# Side-chain replacements in a nanobody against Helcococcus Prp

The starting design was a nanobody (VHH) modelled against the ribosomal processing cysteine protease Prp from Helcococcus. All structures and binding effects described here were computed, and none was measured in an experiment.

Target sequence: MIKVKIKKRKDYITGFEMSGHAEFDKFGKDIVCAAASMLAYNTIDTFTDLLKLKDYIKYSVKDNLINFELEPEIQEINMHDSQLILKKFELGMKSLVAQYGDYVKIYYTEV

Starting nanobody: QVQLVESGGGSVQAGGSLRLSCAASGYTVSTLTIGWFRQAPGKEREGVAALIGKYGAPYYADSVKGRFTVSLDNAKNTVYLQMNSLKPEDTALYYCAAVPRTTPNALFEEAYDYWGQGTQVTVSA

In silico complex, binder last:
Amino acid sequence: MIKVKIKKRKDYITGFEMSGHAEFDKFGKDIVCAAASMLAYNTIDTFTDLLKLKDYIKYSVKDNLINFELEPEIQEINMHDSQLILKKFELGMKSLVAQYGDYVKIYYTEV
Amino acid sequence: QVQLVESGGGSVQAGGSLRLSCAASGYTVSTLTIGWFRQAPGKEREGVAALIGKYGAPYYADSVKGRFTVSLDNAKNTVYLQMNSLKPEDTALYYCAAVPRTTPNALFEEAYDYWGQGTQVTVSA
């Protein structure tokens, strides 16, 4: 099962953690794993490559664990786009859970 | 253009180890996704391991998990595949492949633009 933890402070998303494996299909052919990974990677890449905010985020990517966090200073630099991109990530994950809820779950953590 | 040169293949007895190298030129290896593929005689080519260089993120086929390890050496612009506890069924022509982007399907050969010529690994009983 993939577990997605969305870290929040009220309505402000501070980051996410994605852990585990969907085990929907064989690795390399698992469409649920591919979809979840693409949502996470595209979110990270949007911050680094499109928004050019690499210095205002922290992330790590491992086989079974992806962590992403905003630095607090990003609120003064780019509140709007950073929250839109993270809300887009949340929206995409909710769509995946709606179809593959036996393999993917979303959790929320107040930070 | 990315050019890839594999090396480190050879013959080994079952239970042995080999380390394959994929030396890249044209791009810094930390900006590439590097995949290792293998093709046994009469079989389709299959993904074995991959490394998304941007993240340092390794991926493995179930058949090699716990036995194979992929790693990156920035100074030599090279990706390694450490193969331990080798079995006769690991006998194949091993290829490295590269793409200058991240991919959600790192073990899927259609994700890759550039390919090496291959290096033979033979594991005897």

Residues are numbered sequentially along each chain, not by an antibody scheme.

The nanobody sat on Prp through two loops. In CDR2, Ile52, Tyr55 and Ala57 covered a patch formed by target Tyr41, Tyr59 and Val61, and the binder's own Tyr59 hydrogen-bonded to target Tyr41. Binder Lys54 formed salt bridges with target Asp45 and Asp49 and a hydrogen bond with Thr48. Target Asp45 also accepted hydrogen bonds from binder Tyr55 and from Thr102 of CDR3. Further along CDR3, Pro104 rested on target Ala34 and Met38, Asn105 on Ala34, and Leu107 on Phe27.

## Variant 1: p.Phe108Tyr

The CDR3 replacement p.Phe108Tyr was predicted to bind about as well as the starting design, which remained the incumbent, or best design so far. Phe108 had made no steady contact, whereas the tyrosine lay against Gly28 and Lys29 in a target loop. Reaching this loop brought no evident benefit here.

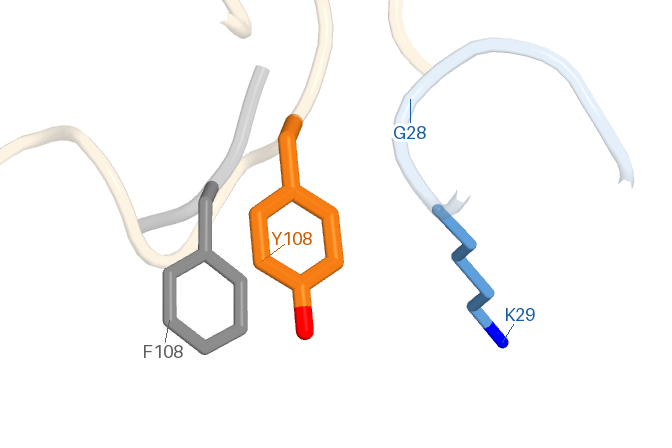
Close-up of p.Phe108Tyr, with the old side chain in gray, the new one in orange, and target Gly28 and Lys29 in blue. Only one of the repeated predictions is pictured each time, with dashes for its possible hydrogen bonds; only those that persist from model to model count as bonds in the text.

## Variant 2: p.Pro104Thr and p.Leu107Phe

Together, p.Pro104Thr and p.Leu107Phe gave a variant predicted to bind worse than the incumbent. The first removed a rigid ring from beside target Ala34 and Met38, and the second enlarged the side chain facing target Phe27. The complex could not be modelled reliably, and neither replacement could be blamed individually.

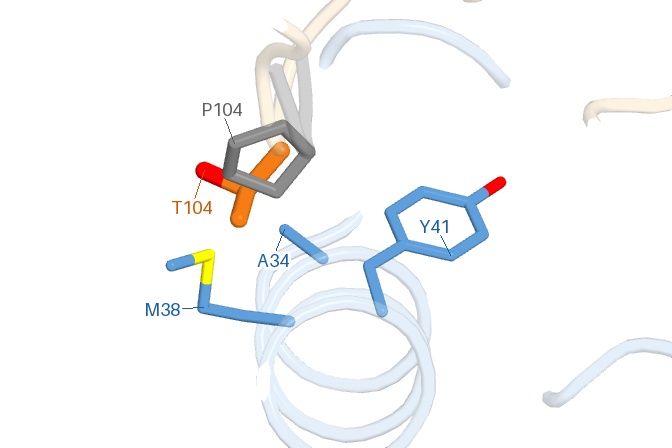
The p.Pro104Thr replacement near target Ala34, Met38 and Tyr41, with the variant laid onto the earlier design's pose.

## Variant 3: p.Leu107Ile

With p.Leu107Ile, the nanobody was predicted to bind worse. Leucine had leaned on target Phe27, but the placement of the isoleucine variant was uncertain. The two side chains are equal in size and similarly hydrophobic, so branching closer to the backbone may have been the difficulty.

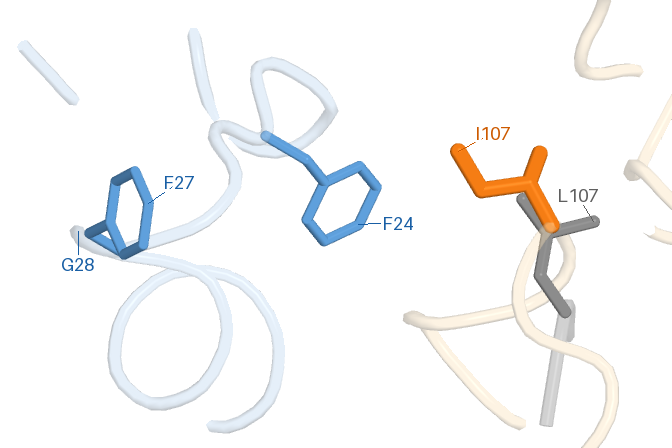
Close-up of p.Leu107Ile with target Phe24, Phe27 and Gly28.

## Variant 4: p.Pro104Leu

Predicted binding was worse after p.Pro104Leu. Proline had fitted against Ala34 and Met38 on a target helix, and no dependable arrangement emerged with leucine. Although a hydrophobic residue suits those neighbours chemically, leucine's longer reach may have been awkward so close to the helix.

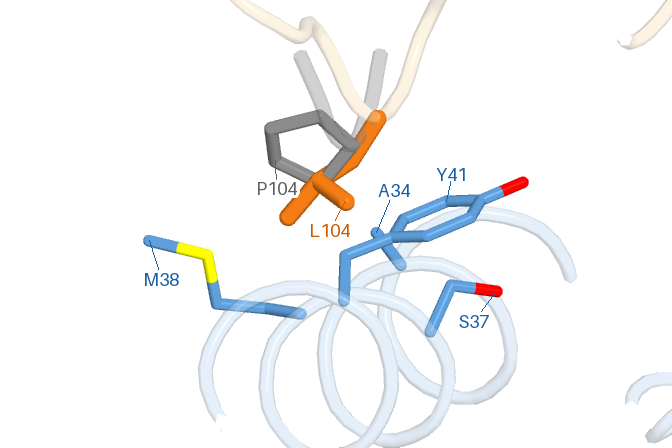
The p.Pro104Leu replacement beside target Ala34, Ser37, Met38 and Tyr41.

## Variant 5: p.Pro58Asp and p.Pro104Leu

The variant combining p.Pro58Asp with p.Pro104Leu was predicted to bind worse. Pro58 in CDR2 had only grazed target Asp63, and an aspartate there could have brought like charges together. The binding geometry was unresolved, however, and leucine at binder position 104 had already been unfavorable alone, so the aspartate's effect remained unknown.

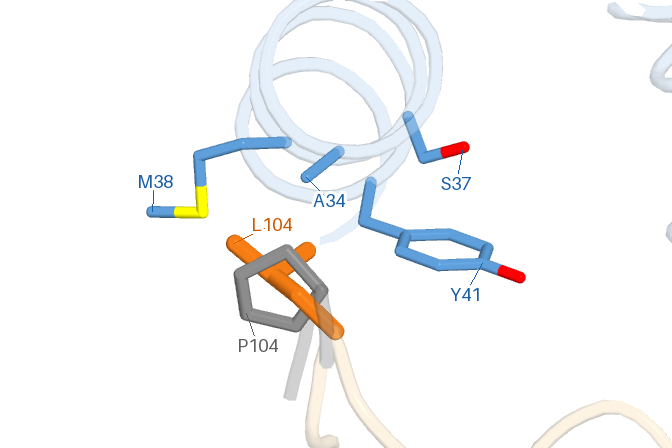
Close-up of p.Pro104Leu in this variant, with target Ala34, Ser37, Met38 and Tyr41.

## Variant 6: p.Thr28Pro and p.Phe108Tyr

Pairing p.Thr28Pro in CDR1 with p.Phe108Tyr left predicted binding about the same, and the starting design stayed the incumbent. Neither original residue had held a steady contact with Prp, which fitted a neutral result, although the variant's own contacts were too uncertain to interpret.

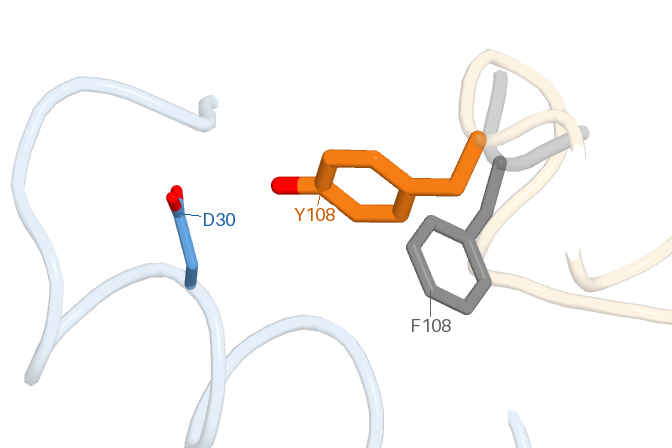
The p.Phe108Tyr replacement shown with target Asp30.

## Variant 7: p.Asn105Phe and p.Phe108Tyr

Carrying p.Asn105Phe and p.Phe108Tyr, the nanobody was predicted to bind better and became the incumbent. Phe105 met target Ala34 as asparagine had, but offered a nonpolar ring in place of a polar amide. Tyr108 lay against target Gly28 and hydrogen-bonded to its backbone.

Elsewhere, binder Tyr55 gained contact with target Ile44, and Thr102 with target Tyr41. Binder Ala57 loosened from target Val61, and binder Tyr59 lost its hydrogen bond to Tyr41. Since p.Phe108Tyr alone had been neutral, the gain probably required Phe105, either by itself or in concert with the tyrosine.

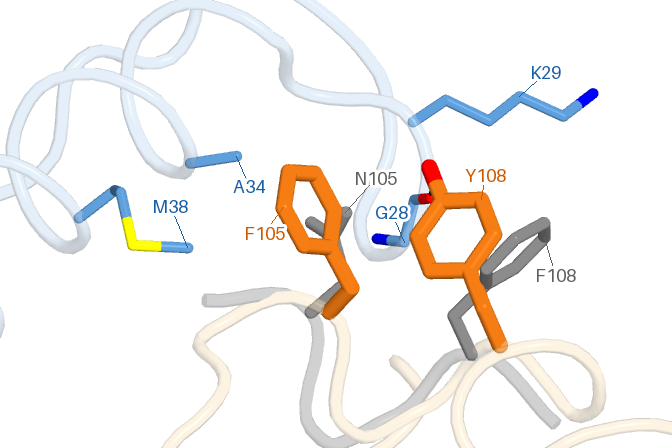
Close-up of p.Asn105Phe and p.Phe108Tyr with target Gly28, Lys29, Ala34 and Met38.

## Variant 8: p.Leu107Ser

The p.Leu107Ser variant was predicted to bind far worse than the new incumbent. Leu107 no longer had a steady target contact in that design, and the serine variant could not be placed with confidence, so contacts did not explain the loss. Hydrophobic bulk here may have helped CDR3 hold its shape.

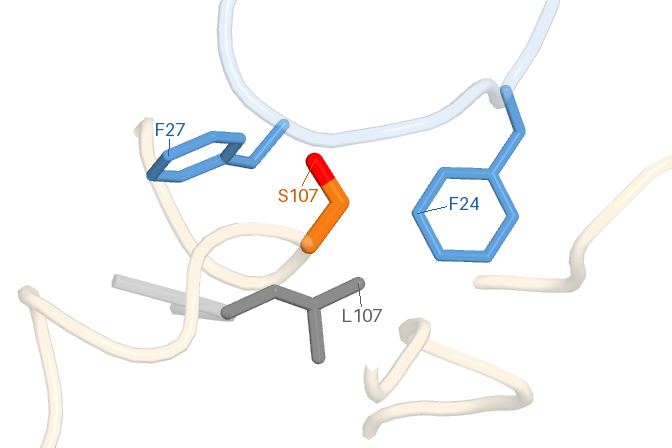
The p.Leu107Ser replacement with target Phe24 and Phe27.

## Variant 9: p.Lys54Thr and p.Ala57Leu

Introducing p.Lys54Thr and p.Ala57Leu into CDR2 made predicted binding far worse. Lys54 had engaged target Asp45, Thr48 and Asp49, while Ala57 had only brushed target Tyr41 and Val61. No trustworthy model of the new interface emerged. A short, uncharged threonine cannot make lysine's salt bridges, which was a plausible cause, but crowding by leucine could also have contributed.

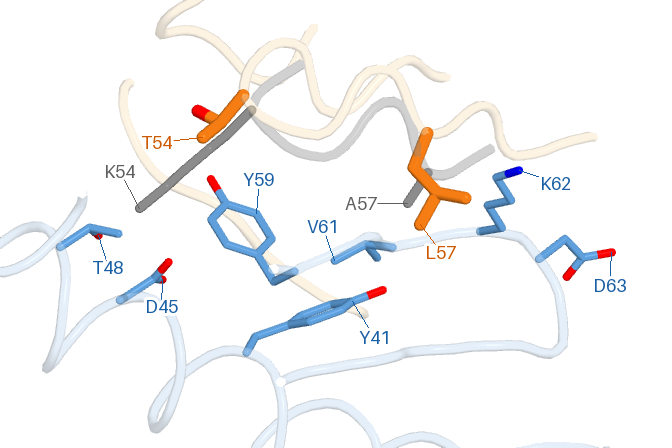
Close-up of p.Lys54Thr and p.Ala57Leu among target residues including Tyr41, Asp45, Thr48 and Val61.

## Variant 10: p.Pro104Ile

After p.Pro104Ile, predicted binding was essentially unchanged, and the incumbent stood. Proline had been touching target Ala34, Ser37 and Met38. Isoleucine kept Ala34 and Met38, while neighbouring binder Phe105 lost its contact with Ala34. In this background, proline's ring therefore seemed dispensable, but extra hydrophobic bulk offered no advantage.

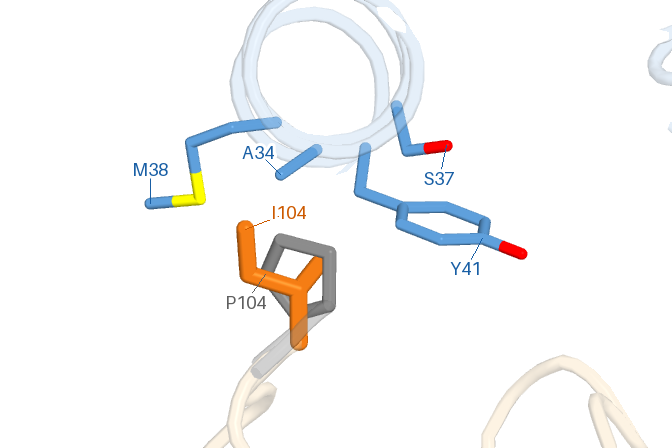
The p.Pro104Ile replacement beside target Ala34, Ser37, Met38 and Tyr41.

## Variant 11: p.Tyr55Ala

With p.Tyr55Ala, the design was predicted to bind far worse. This CDR2 tyrosine had nestled among target Tyr41, Ile44, Asp45, Tyr59 and Val61 and hydrogen-bonded to Asp45. The variant's position on Prp was uncertain, but a methyl group could hardly have filled that space and could not have supplied a side-chain hydrogen bond.

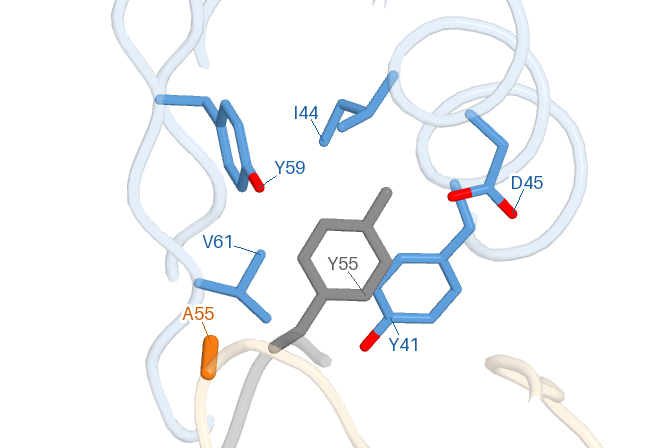
Close-up of p.Tyr55Ala with target Tyr41, Ile44, Asp45, Tyr59 and Val61.

## Variant 12: p.Leu107Phe

The nanobody with p.Leu107Phe was predicted to bind better, and the replacement was carried forward. Where leucine had lacked a steady partner, phenylalanine lay along target Phe27, Gly28 and Lys29, and its backbone hydrogen-bonded to that of Gly28. Binder Tyr108 also gained a hydrogen bond to the backbone of target Lys29. The broad, flat ring probably helped settle CDR3 against this loop, where glycine leaves the main chain accessible.

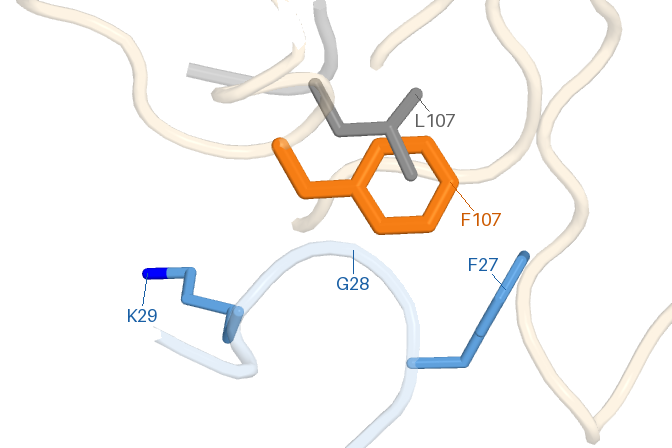
The p.Leu107Phe replacement with target Phe27, Gly28 and Lys29.

## Variant 13: p.Ile52Val

The CDR2 replacement p.Ile52Val led to worse predicted binding. Isoleucine had pressed against target Tyr41, which valine, one carbon smaller, scarcely reached. Binder Tyr55 also lost its packing against target Asp45, and Phe107 its backbone hydrogen bond with target Gly28, suggesting that a small gap could disturb the seating of both loops.

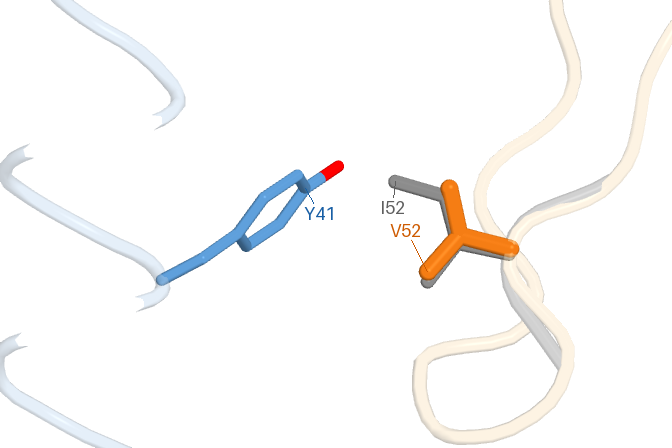
Close-up of p.Ile52Val with target Tyr41.

## Variant 14: p.Pro104Thr

Made singly on the incumbent, p.Pro104Thr gave a design predicted to bind far better, and it was retained. Threonine preserved proline's contacts with target Ala34, Ser37 and Met38, reached Tyr41, and hydrogen-bonded to the backbone of Ala34. Similarly branched isoleucine had been neutral in an earlier background, hinting that threonine's hydroxyl and compact size mattered.

Thr104 and Phe107 together had fared worse in the starting design. The difference now was the presence of binder Phe105 and Tyr108, so the pair's value apparently depended on its CDR3 neighbours.

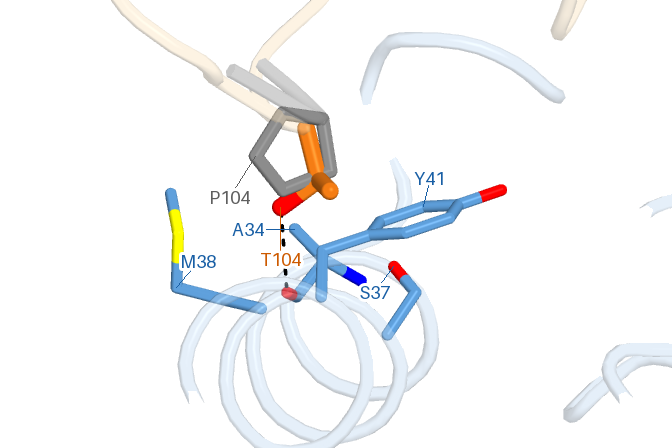
The p.Pro104Thr replacement with target Ala34, Ser37, Met38 and Tyr41.

## Variant 15: p.Phe105Tyr

Binding was predicted to be far worse with p.Phe105Tyr. Phenylalanine had covered target Ala34 and Met38, whereas tyrosine kept only Ala34. Binder Phe107 and Tyr108 both lost contact with target Lys29, including Tyr108's hydrogen bond. The added hydroxyl may have been poorly accommodated at this nonpolar patch, shifting the adjoining stretch of CDR3.

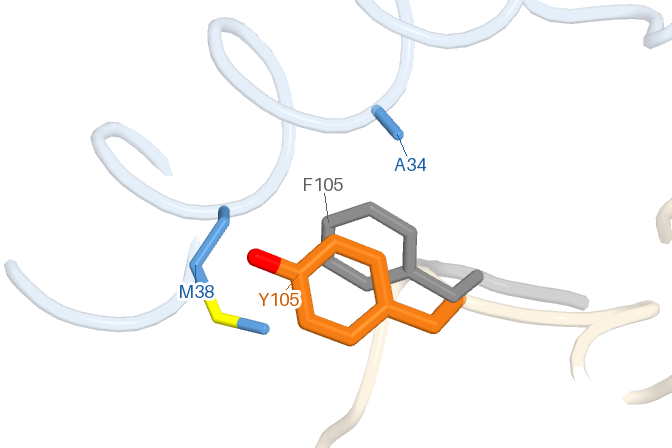
Close-up of p.Phe105Tyr with target Ala34 and Met38.

## Variant 16: p.Tyr108Phe

The reversion p.Tyr108Phe was predicted to bind about as well as the incumbent, which kept its tyrosine. Phenylalanine still rested on target Lys29 but lacked the hydrogen bond to its backbone. That bond apparently added little, perhaps because water can satisfy the same groups.

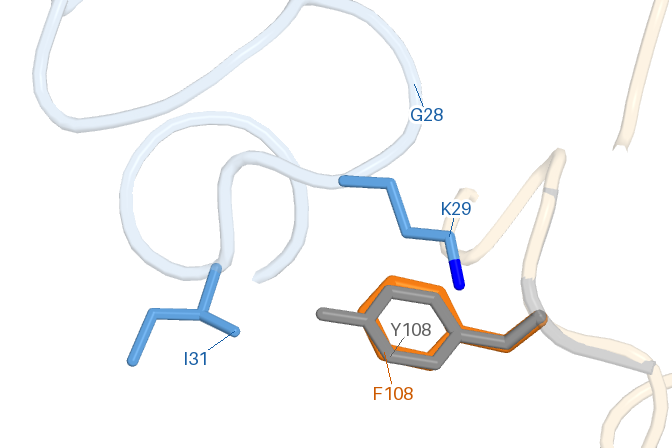
The p.Tyr108Phe replacement with target Gly28, Lys29 and Ile31.

## The final design: p.Pro104Thr, p.Asn105Phe, p.Leu107Phe and p.Phe108Tyr

Variant 14 was the best design overall. It was predicted to bind far better than the start, with a confidently modelled interface, and all its replacements lay in CDR3.

Final nanobody: QVQLVESGGGSVQAGGSLRLSCAASGYTVSTLTIGWFRQAPGKEREGVAALIGKYGAPYYADSVKGRFTVSLDNAKNTVYLQMNSLKPEDTALYYCAAVPRTTTFAFYEEAYDYWGQGTQVTVSA

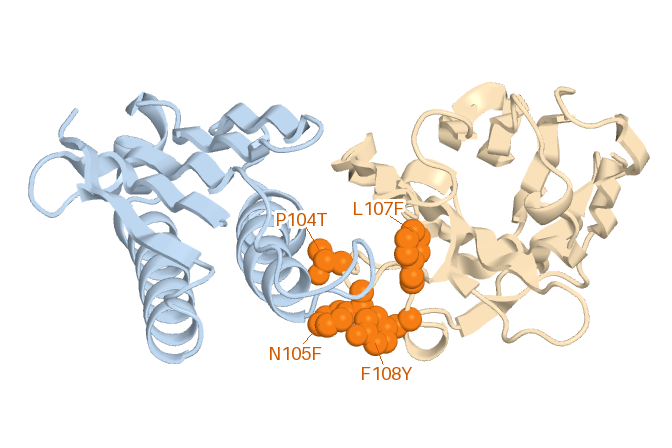
The whole final complex, with the target in pale blue, the binder in pale orange, and side chains that differ from the start as orange spheres.

## What Prp wants from a binder

In CDR2, the predictions favored keeping Ile52 against target Tyr41, the large ring of Tyr55 in the patch around Tyr41, Ile44 and Val61, and positively charged Lys54 opposite Asp45 and Asp49. Shortening these side chains was unfavorable, although Lys54 was changed only alongside Ala57. Binder Thr102 also bonded to target Asp45 but was never varied.

In CDR3, the predictions favored a small hydrogen-bond donor, Thr104, and a nonpolar ring, Phe105, against the target helix bearing Ala34 and Met38. Phe107 suited the target loop from Phe27 to Lys29, and either phenylalanine or tyrosine served at binder position 108. The choices to avoid, in the backgrounds tried, were leucine at 104, tyrosine at 105, and isoleucine or serine at 107. These preferences were linked: Thr104 and Phe107 were favored once Phe105 and Tyr108 were in place, but not as a pair in the starting loop.